The target was a DUF306 domain-containing protein from Samistivirus.

Target sequence: MDRISKTQLVGMVNRYIRAWENQGVSLTVKLQEGSRNMGVAYTLRMPDGSNAPGTTDGFLGWTRREAWDTLGSISRTLEDLSHMRTLQAESEAVYFKNDDGSVVGFEV

Starting binder sequence: MSEKEKIERMIEFNRFFAEVLEIIIKSLNPEDPKQRKNWEKNKKQKEKSEKLIKKLEEKLKKL

Modelled complex:
């Protein structure tokens, strides 16, 4: 499925907002679906004109699919932070291996 | 997976995690008392990943 509806794109913006809220960052963002001489650009900015966090200069992509994929990537990364913290702890356990080869803490 | 490969993947993960944490740190306002604790938590966690990378790189050299 290559086509993304407006409803699907708005849904991903809401997922992006929720993902940031779970990290303690309360956001209001404006999704722009610009029609320009150089083509359509999808951007995400805060009301004060600053770029939405996690984006490169507010840019999401040239198509709805690209914008949907960009927002999804940011959202999934933020949603996975508790797992990432677990992986960091595992990295620490490997570093503190006992002389006999056993590890302190969780092994992967 | 070999011990070398496990260490290399842990280094790669910690580099990525530090980048993600930096984005979160920049999005939090340390002047806001409601956000300050979370800002400090993420900053400490980023520093931990940076230290782990160095220690894991030294461990990798011993293999």
């Amino acid at each position: 499925m290559d086509r993304i509806s407006k409803t699907q794109l708005v849904g991903m913006v809401n997922r992006y907002i929720r993902a940031w809220e779970n990290q303690g960052v309360s956001l209001t963002v404006k999704l722009q679906e610009g029609s320009r001489n150089m083509g359509v650009a999808y951007t995400l900015r805060m009301p004060d004109g600053s770029n939405a966090p996690g984006t490169t200069d507010g840019f999401l992509g040239w198509t709805r699919r690209e914008a949907w994929d960009t927002l999804g990537s940011i959202s999934r990364t933020l949603e996975d932070l508790s797992h990432m913290r677990t992986l960091q702890a595992e990295s620490e356990a490997v570093y503190f291996k006992n002389d006999d080869g056993s590890v302190v803490g969780f092994e992967v | 997976m070999s011990e070398k490969e496990k260490i290399e993947r842990m280094i790669e993960f910690n580099r990525f995690f530090a980048e993600v944490l930096e984005i979160i740190i920049k999005s939090l306002n340390p002047e806001d008392p409601k956000q300050r604790k979370n800002w400090e938590k993420n900053k400490k966690q980023k520093e931990k990943s940076e230290k782990l990378i160095k220690k894991l790189e030294e461990k990798l050299k011993k293999l």

Every structure and binding outcome here was computed by a predictive model, and none was measured experimentally.

## Step 1

In predicted binding, K41R, Q45D and K55R together improved on the starting design and became the baseline. On the binder's second helix, Asp45 replaced glutamine's hydrogen bond to target Arg85 with a salt bridge and kept the backbone hydrogen bond to target Gln88. Arg41 lay against Arg85 despite their like charges, while Arg55 still met target Tyr95. The new charge pair plausibly helped, though it was not tested alone.

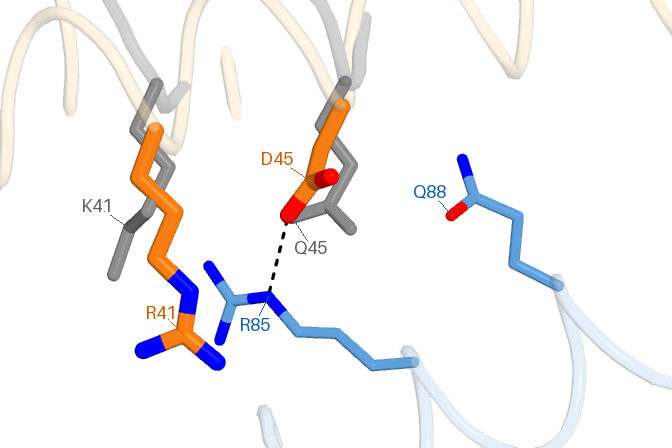
Q45D and K41R beside target Arg85 and Gln88, with old side chains gray, new ones orange and target residues blue. Only one of the repeated predictions is pictured each time, with dashes for its possible hydrogen bonds; a bond that most other predictions lack is treated as absent in the text.

## Step 2

Judged against the baseline, the modelled hold of the F17L, S27Q variant was firmer, and both substitutions were kept. On the first helix, Leu17 retained target Met84 and Gln88 but gave up phenylalanine's contacts with Leu81 and Arg85. The longer Gln27 reached target Pro53 as well as Trp20 and Val25. Elsewhere, binder Val20 picked up target Leu81, and binder Leu52 and Arg55 gained target Phe96.

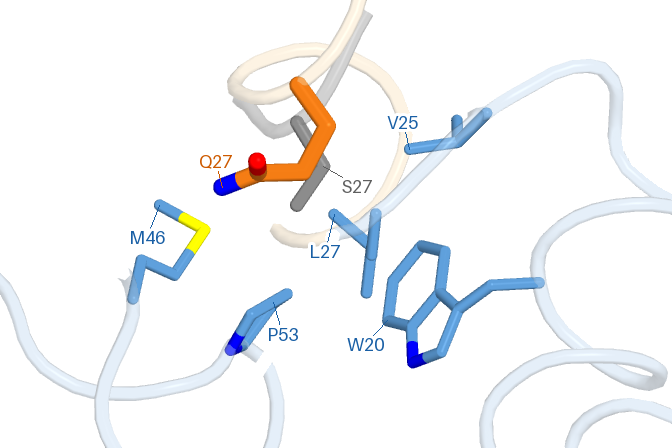
S27Q with target Trp20, Val25 and Pro53.

## Step 3

With L21F, D45E and L56F, the interface was predicted to bind far worse, and the baseline stood. Binder Leu21 had only grazed target Leu81 and Arg85, Asp45 had paired with Arg85, and Leu56 had rested on target Phe96. The model could not place the variant reliably, leaving the cause unresolved.

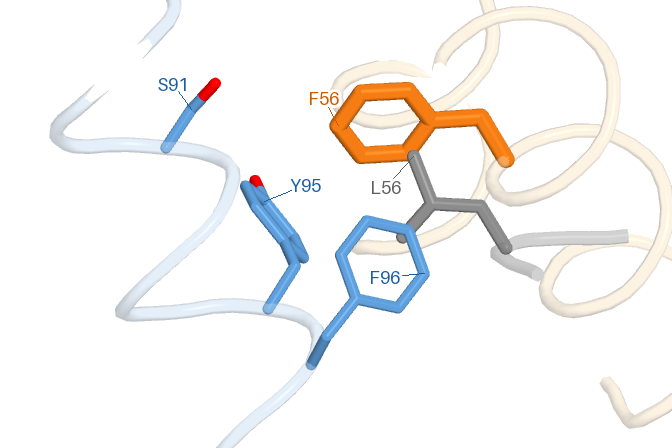
L56F near target Ser91, Tyr95 and Phe96.

## Step 4

After L21R, L28V and K48A, computed binding deteriorated sharply, and the substitutions were dropped. Arg21 hydrogen-bonded to the backbone of target Leu81, loop residue Val28 met target Gly24 instead of Val25, and Ala48 lost lysine's contact with target Gln88. The binder shifted, separating its Phe13 from target Leu87 and Gln88, and its Phe16 from Met84. Those losses may have outweighed the new bond.

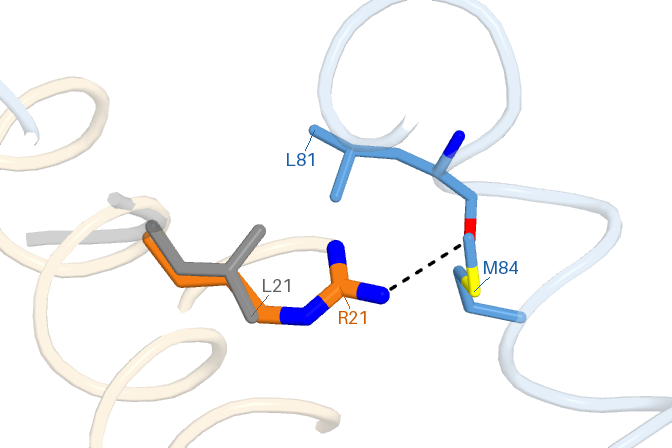
L21R by target Leu81 and Met84, with the old binder overlaid on the new pose.

## Step 5

The F13V, V20M variant's affinity was estimated to be lower than the baseline's, so it was set aside. Met20 added target Leu78 to valine's contacts with Thr77 and Leu81. Val13, however, reached only target Leu87, where phenylalanine had also covered Met84 and Gln88. A small branched side chain probably could not replace the ring's broad surface.

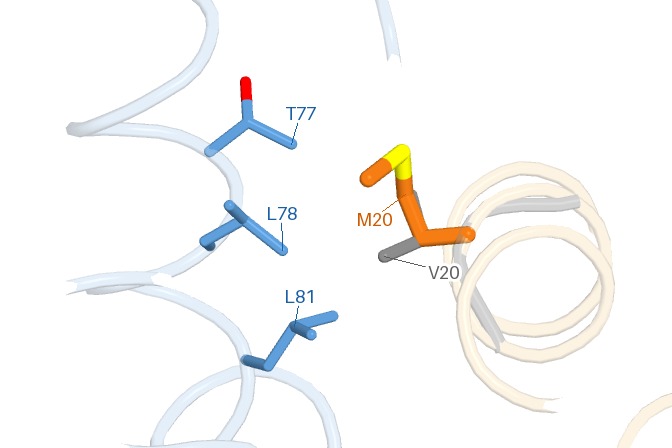
V20M with target Thr77, Leu78 and Leu81.

## Step 6

E3D, L17K and R41A gave a much looser predicted binder, which was discarded. No dependable pose emerged. Binder Glu3 had been marginal at target Tyr95, and Arg41 had lain against target Arg85. Lysine at 17 introduced a charge where leucine had covered target Met84, a possible but unproven cause.

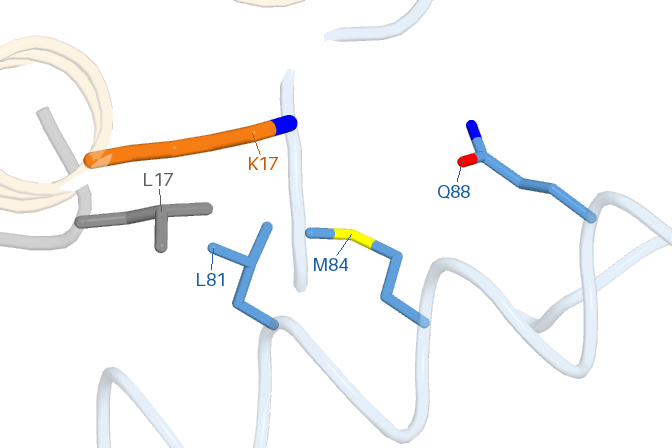
L17K near target Leu81, Met84 and Gln88.

## Step 7

In modelled binding, L17F, R41M and S49D were a large setback and were not kept. Phe17 regained target Leu81 and Arg85, while binder Val20 lost Leu81. Met41 scarcely reached Arg85, and Asp49 preserved serine's hydrogen bond to target Gln88. These contacts did not explain so large a drop, although Asp49 may have been repelled by the binder's nearby Asp45.

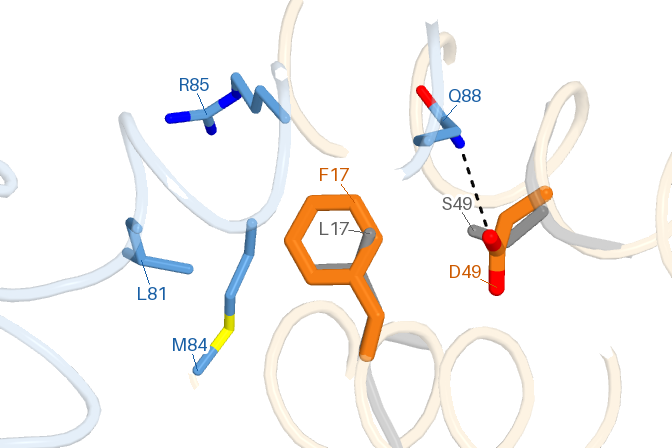
L17F and S49D with target Leu81, Met84, Arg85 and Gln88.

## Step 8

Against the baseline, the computed hold of the L17Y, I24F, L56V variant was far looser, and it was rejected. Aromatic rings replaced binder Leu17, which had faced target Met84 and Gln88, and Ile24, which had faced target Trp20 and Leu78. Valine shortened the side chain at target Phe96. Crowding along the first helix was conceivable, but the pose was too uncertain to tell.

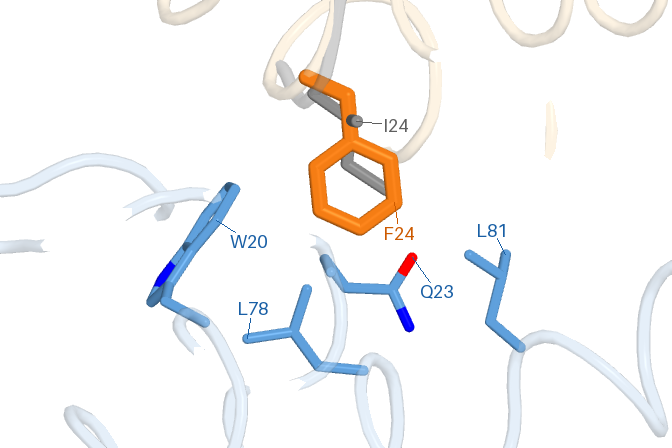
I24F near target Trp20, Gln23, Leu78 and Leu81.

## Step 9

The interface carrying D45N and L52F was expected to bind far worse, and neither substitution was retained. Asparagine removed the charge that had paired with target Arg85, while phenylalanine added bulk where leucine had fitted against target Glu92 and Phe96. Either could have mattered, but the model found no trustworthy arrangement.

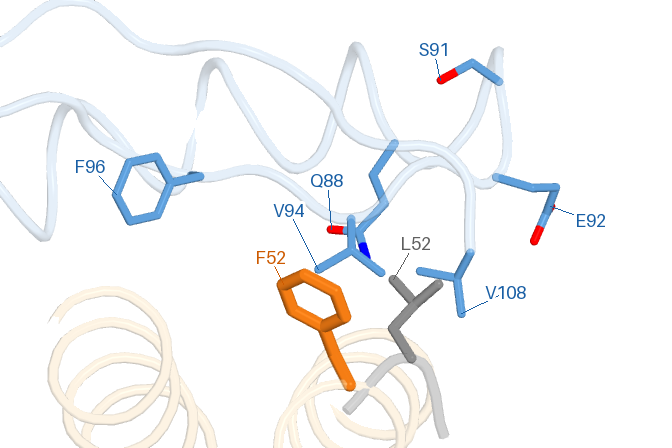
L52F near target Gln88, Ser91, Glu92 and Phe96.

## Step 10

With N42I and R55A, predicted binding fell steeply, leaving the baseline in place. Ile42 could not make asparagine's hydrogen bond to target Arg85 and only brushed that residue and target Gln23. Ala55 touched target Tyr95, whereas arginine had reached Phe96. Losing both a polar partner and a long side chain plausibly loosened the second helix's grip.

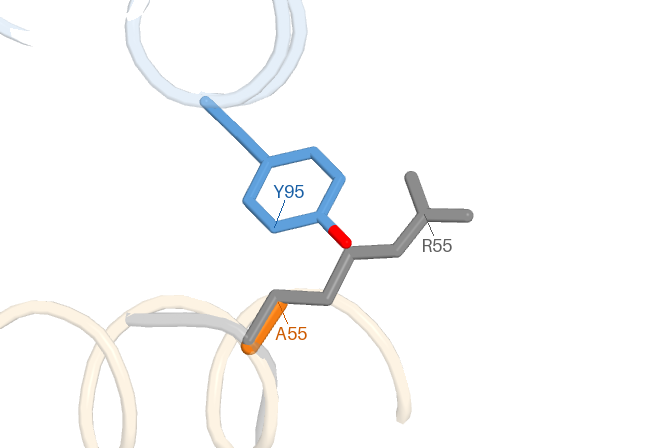
R55A by target Tyr95, with the old binder overlaid on the new pose.

## Step 11

Affinity with L17N, L28W and K59W was estimated to be far below the baseline's, and the variant was abandoned. Asparagine put a polar group where leucine had covered target Met84. Bulky tryptophans replaced binder Leu28, at target Val25, and Lys59, at target Tyr95. Without a credible pose, their effects could not be separated.

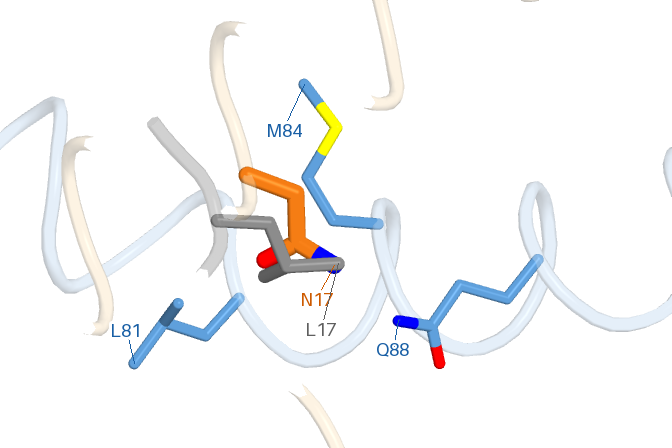
L17N near target Leu81, Met84 and Gln88.

## Step 12

F13M, D45Q and K59A produced a looser binder in the model and were not adopted. Met13, like valine earlier, kept only target Leu87. Gln45 offered target Arg85 a hydrogen bond in place of the salt bridge, and Ala59 no longer reached target Tyr95. Each substitution gave something up, so the decline may have been shared.

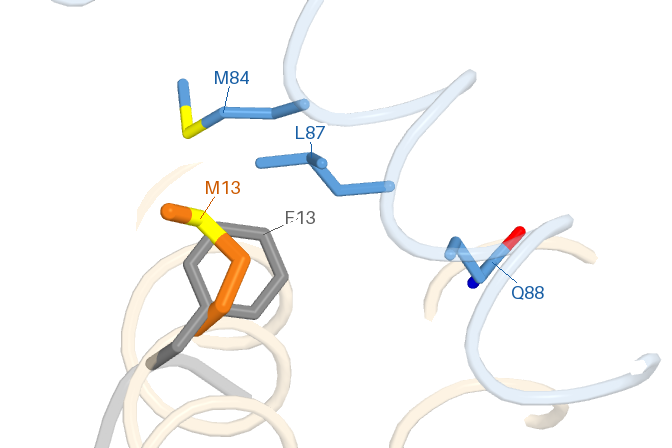
F13M with target Met84, Leu87 and Gln88.

## Step 13

For predicted binding, N14G and L21T were a major move backward, and the baseline remained. Binder Asn14 had only skimmed target Gln88 and Ser91, and Leu21 target Leu81 and Arg85, yet the variant had no reliable placement. The contacts did not explain this. Glycine and threonine both suit helices less well, so the first helix itself may have suffered.

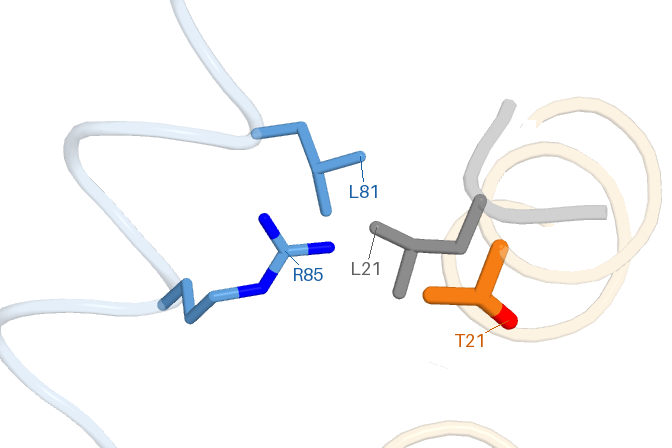
L21T near target Leu81 and Arg85.

## Step 14

The F13Y, L28R, L52I variant's modelled hold was much looser than the baseline's, and it was dropped. Tyrosine added a hydroxyl to the ring that had covered target Met84 and Leu87, arginine put a charge where leucine had met target Val25, and isoleucine moved the branch point of the residue facing target Phe96. The pose was too doubtful to single out a cause.

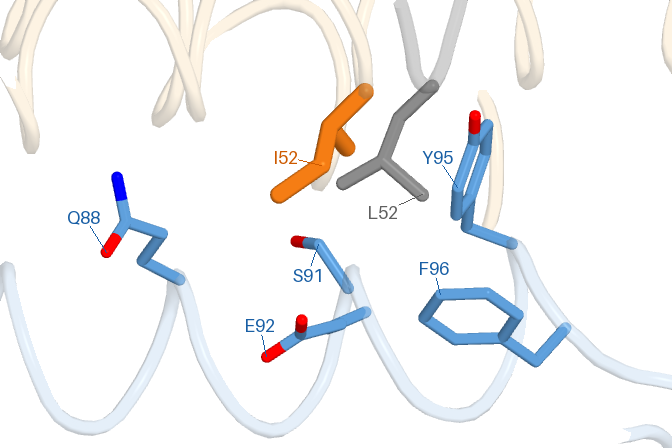
L52I near target Gln88, Glu92, Tyr95 and Phe96.

## Step 15

With F13L, S49K and L52A, the interface was computed to bind far worse, and none was carried forward. The binder moved: Leu13 kept target Met84 but exchanged Leu87 and Gln88 for Tyr95 and Phe96. Ala52 left target Glu92 and Phe96, while Lys49 still hydrogen-bonded to Gln88. Shrinking both hydrophobic side chains may have let the helices slide, and a new salt bridge from binder Arg9 to target Asp99 did not compensate.

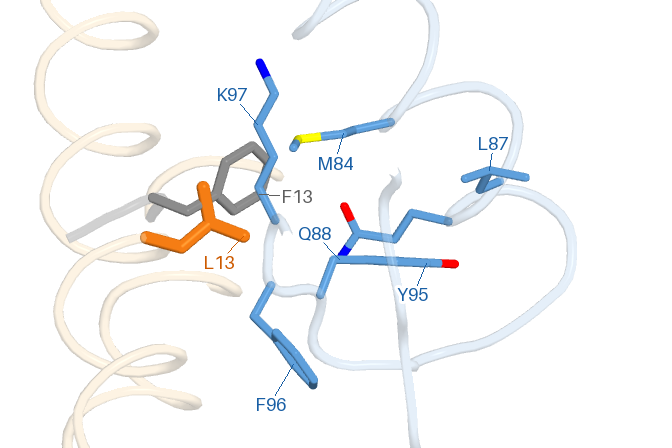
F13L with target Met84, Leu87, Gln88, Tyr95 and Phe96.

## Step 16

Following L21I and N42E, expected binding deteriorated greatly, and both were rejected. Glu42 turned a hydrogen bond with target Arg85 into a salt bridge, while Ile21 remained marginal there. However, binder Met10 lost target Ser91, Phe13 lost Leu87, and Leu17 lost Met84. An extra charge pair apparently could not offset poorer packing along the first helix.

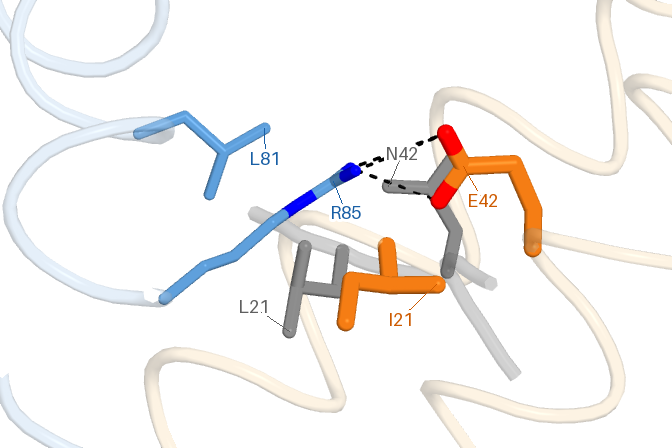
N42E and L21I with target Leu81 and Arg85.

## Step 17

The M10L, K51R, L56F variant's affinity was estimated to be higher, and it became the baseline. Leu10 kept methionine's contacts with target Ser91 and Tyr95, and Arg51, like lysine, made no lasting contact. Phe56 met both target Tyr95 and Phe96, where leucine had reached only Phe96. Binder Lys59 also gained Phe96, and Lys48 formed a salt bridge with target Glu92. Broader aromatic packing plausibly helped, which suggested that step 3 had suffered from its other substitutions or their combination with L56F.

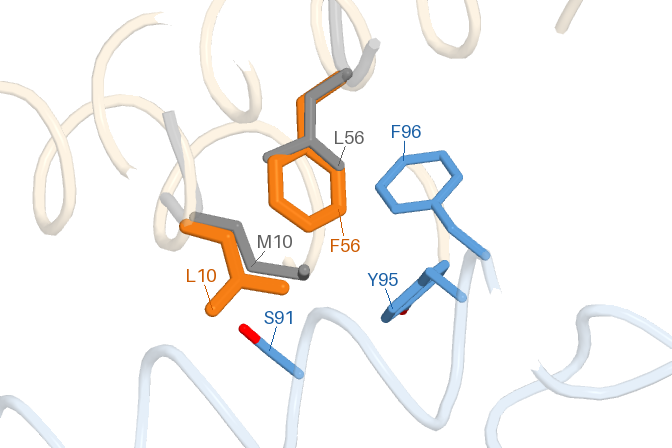
L56F and M10L with target Ser91, Tyr95 and Phe96.

## Step 18

K6R, I23L and K26S gave a binder predicted to be about as tight as the baseline, which was retained. Leu23 met the same target residues as isoleucine: Trp20, Pro53 and Gly54. Arg6 stayed at the fringe of target Tyr95, and neither residue at binder position 26 made a steady contact. The similar outcome fitted the nearly unchanged contacts.

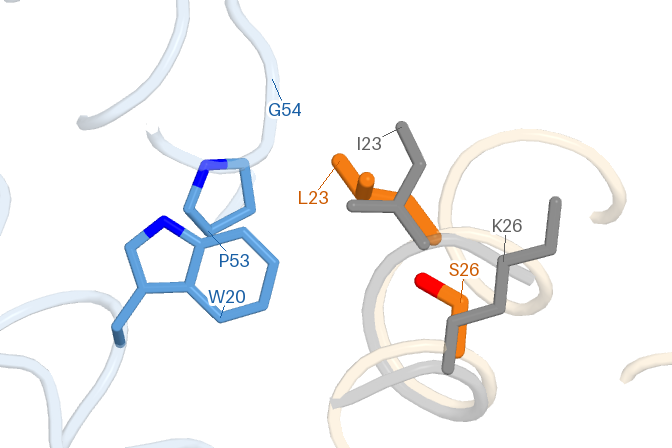
I23L and K26S with target Trp20, Pro53 and Gly54.

## Step 19

In computed binding, I23F and R41H fell behind the baseline and were not kept. Phe23 still met target Trp20, Pro53 and Gly54, while His41 replaced a like-charge approach to target Arg85 with a hydrogen bond. The contacts did not account for the decline, though the ring at 23 may have fitted less well than isoleucine or leucine.

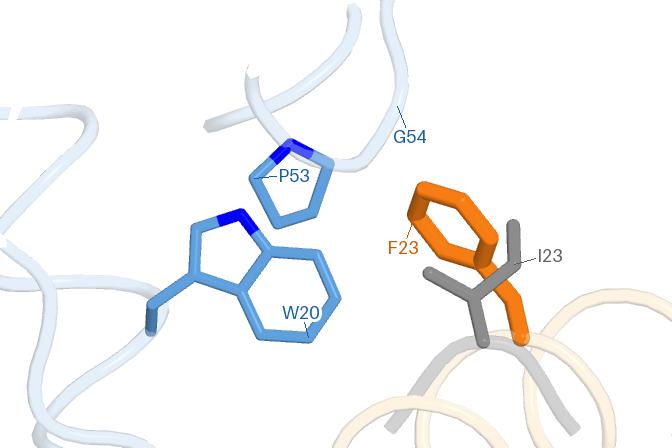
I23F with target Trp20, Pro53 and Gly54.

## What the predictions favored

The best design came from step 17 and carried M10L, F17L, S27Q, K41R, Q45D, K51R, K55R and L56F. It was predicted to bind far better than the start, with a confidently modelled interface.

Final binder sequence: MSEKEKIERLIEFNRFLAEVLEIIIKQLNPEDPKQRKNWERNKKDKEKSERLIKRFEEKLKKL

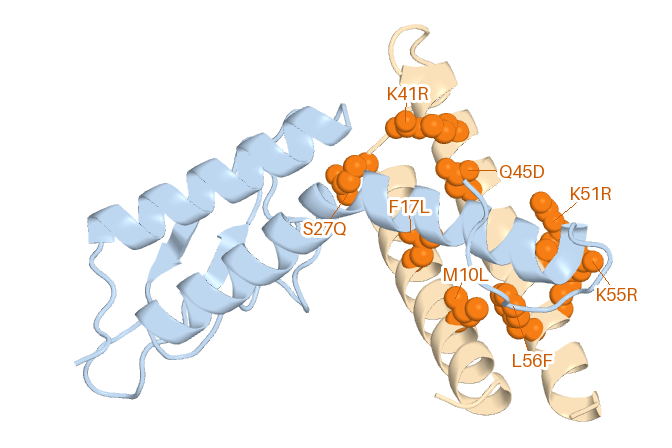
The final complex, with the target pale blue, the binder pale orange and side chains that differ from the start as orange spheres.

Substitutions always came in groups, so individual preferences remained inferences. On the binder's first helix, the predictions favored Phe13 across target Met84, Leu87 and Gln88, with Leu17 beside it and Phe16 and Val20 over target Thr77. Around target Trp20 and Val25, they favored isoleucine or leucine at binder position 23, with Ile24, Gln27 and Leu28.

On the second helix, they favored polar partners for target Arg85 and Gln88: negatively charged Asp45, flanked by neutral Asn42 and Ser49. Binder Lys48 complemented target Glu92. The target's Tyr95 and Phe96 were best covered by binder Leu10, Leu52 and Phe56, together with the long side chains of Arg55 and Lys59.

Every variant that replaced binder Phe13, Leu21, Leu28, Asn42, Asp45, Ser49 or Leu52 fared worse in the predictions, even though Leu21 hardly met the target. The predictions also argued against polar or aromatic replacements for Leu17, and against gaining a hydrogen bond or salt bridge at the expense of the first helix's packing around target Met84 and Leu87.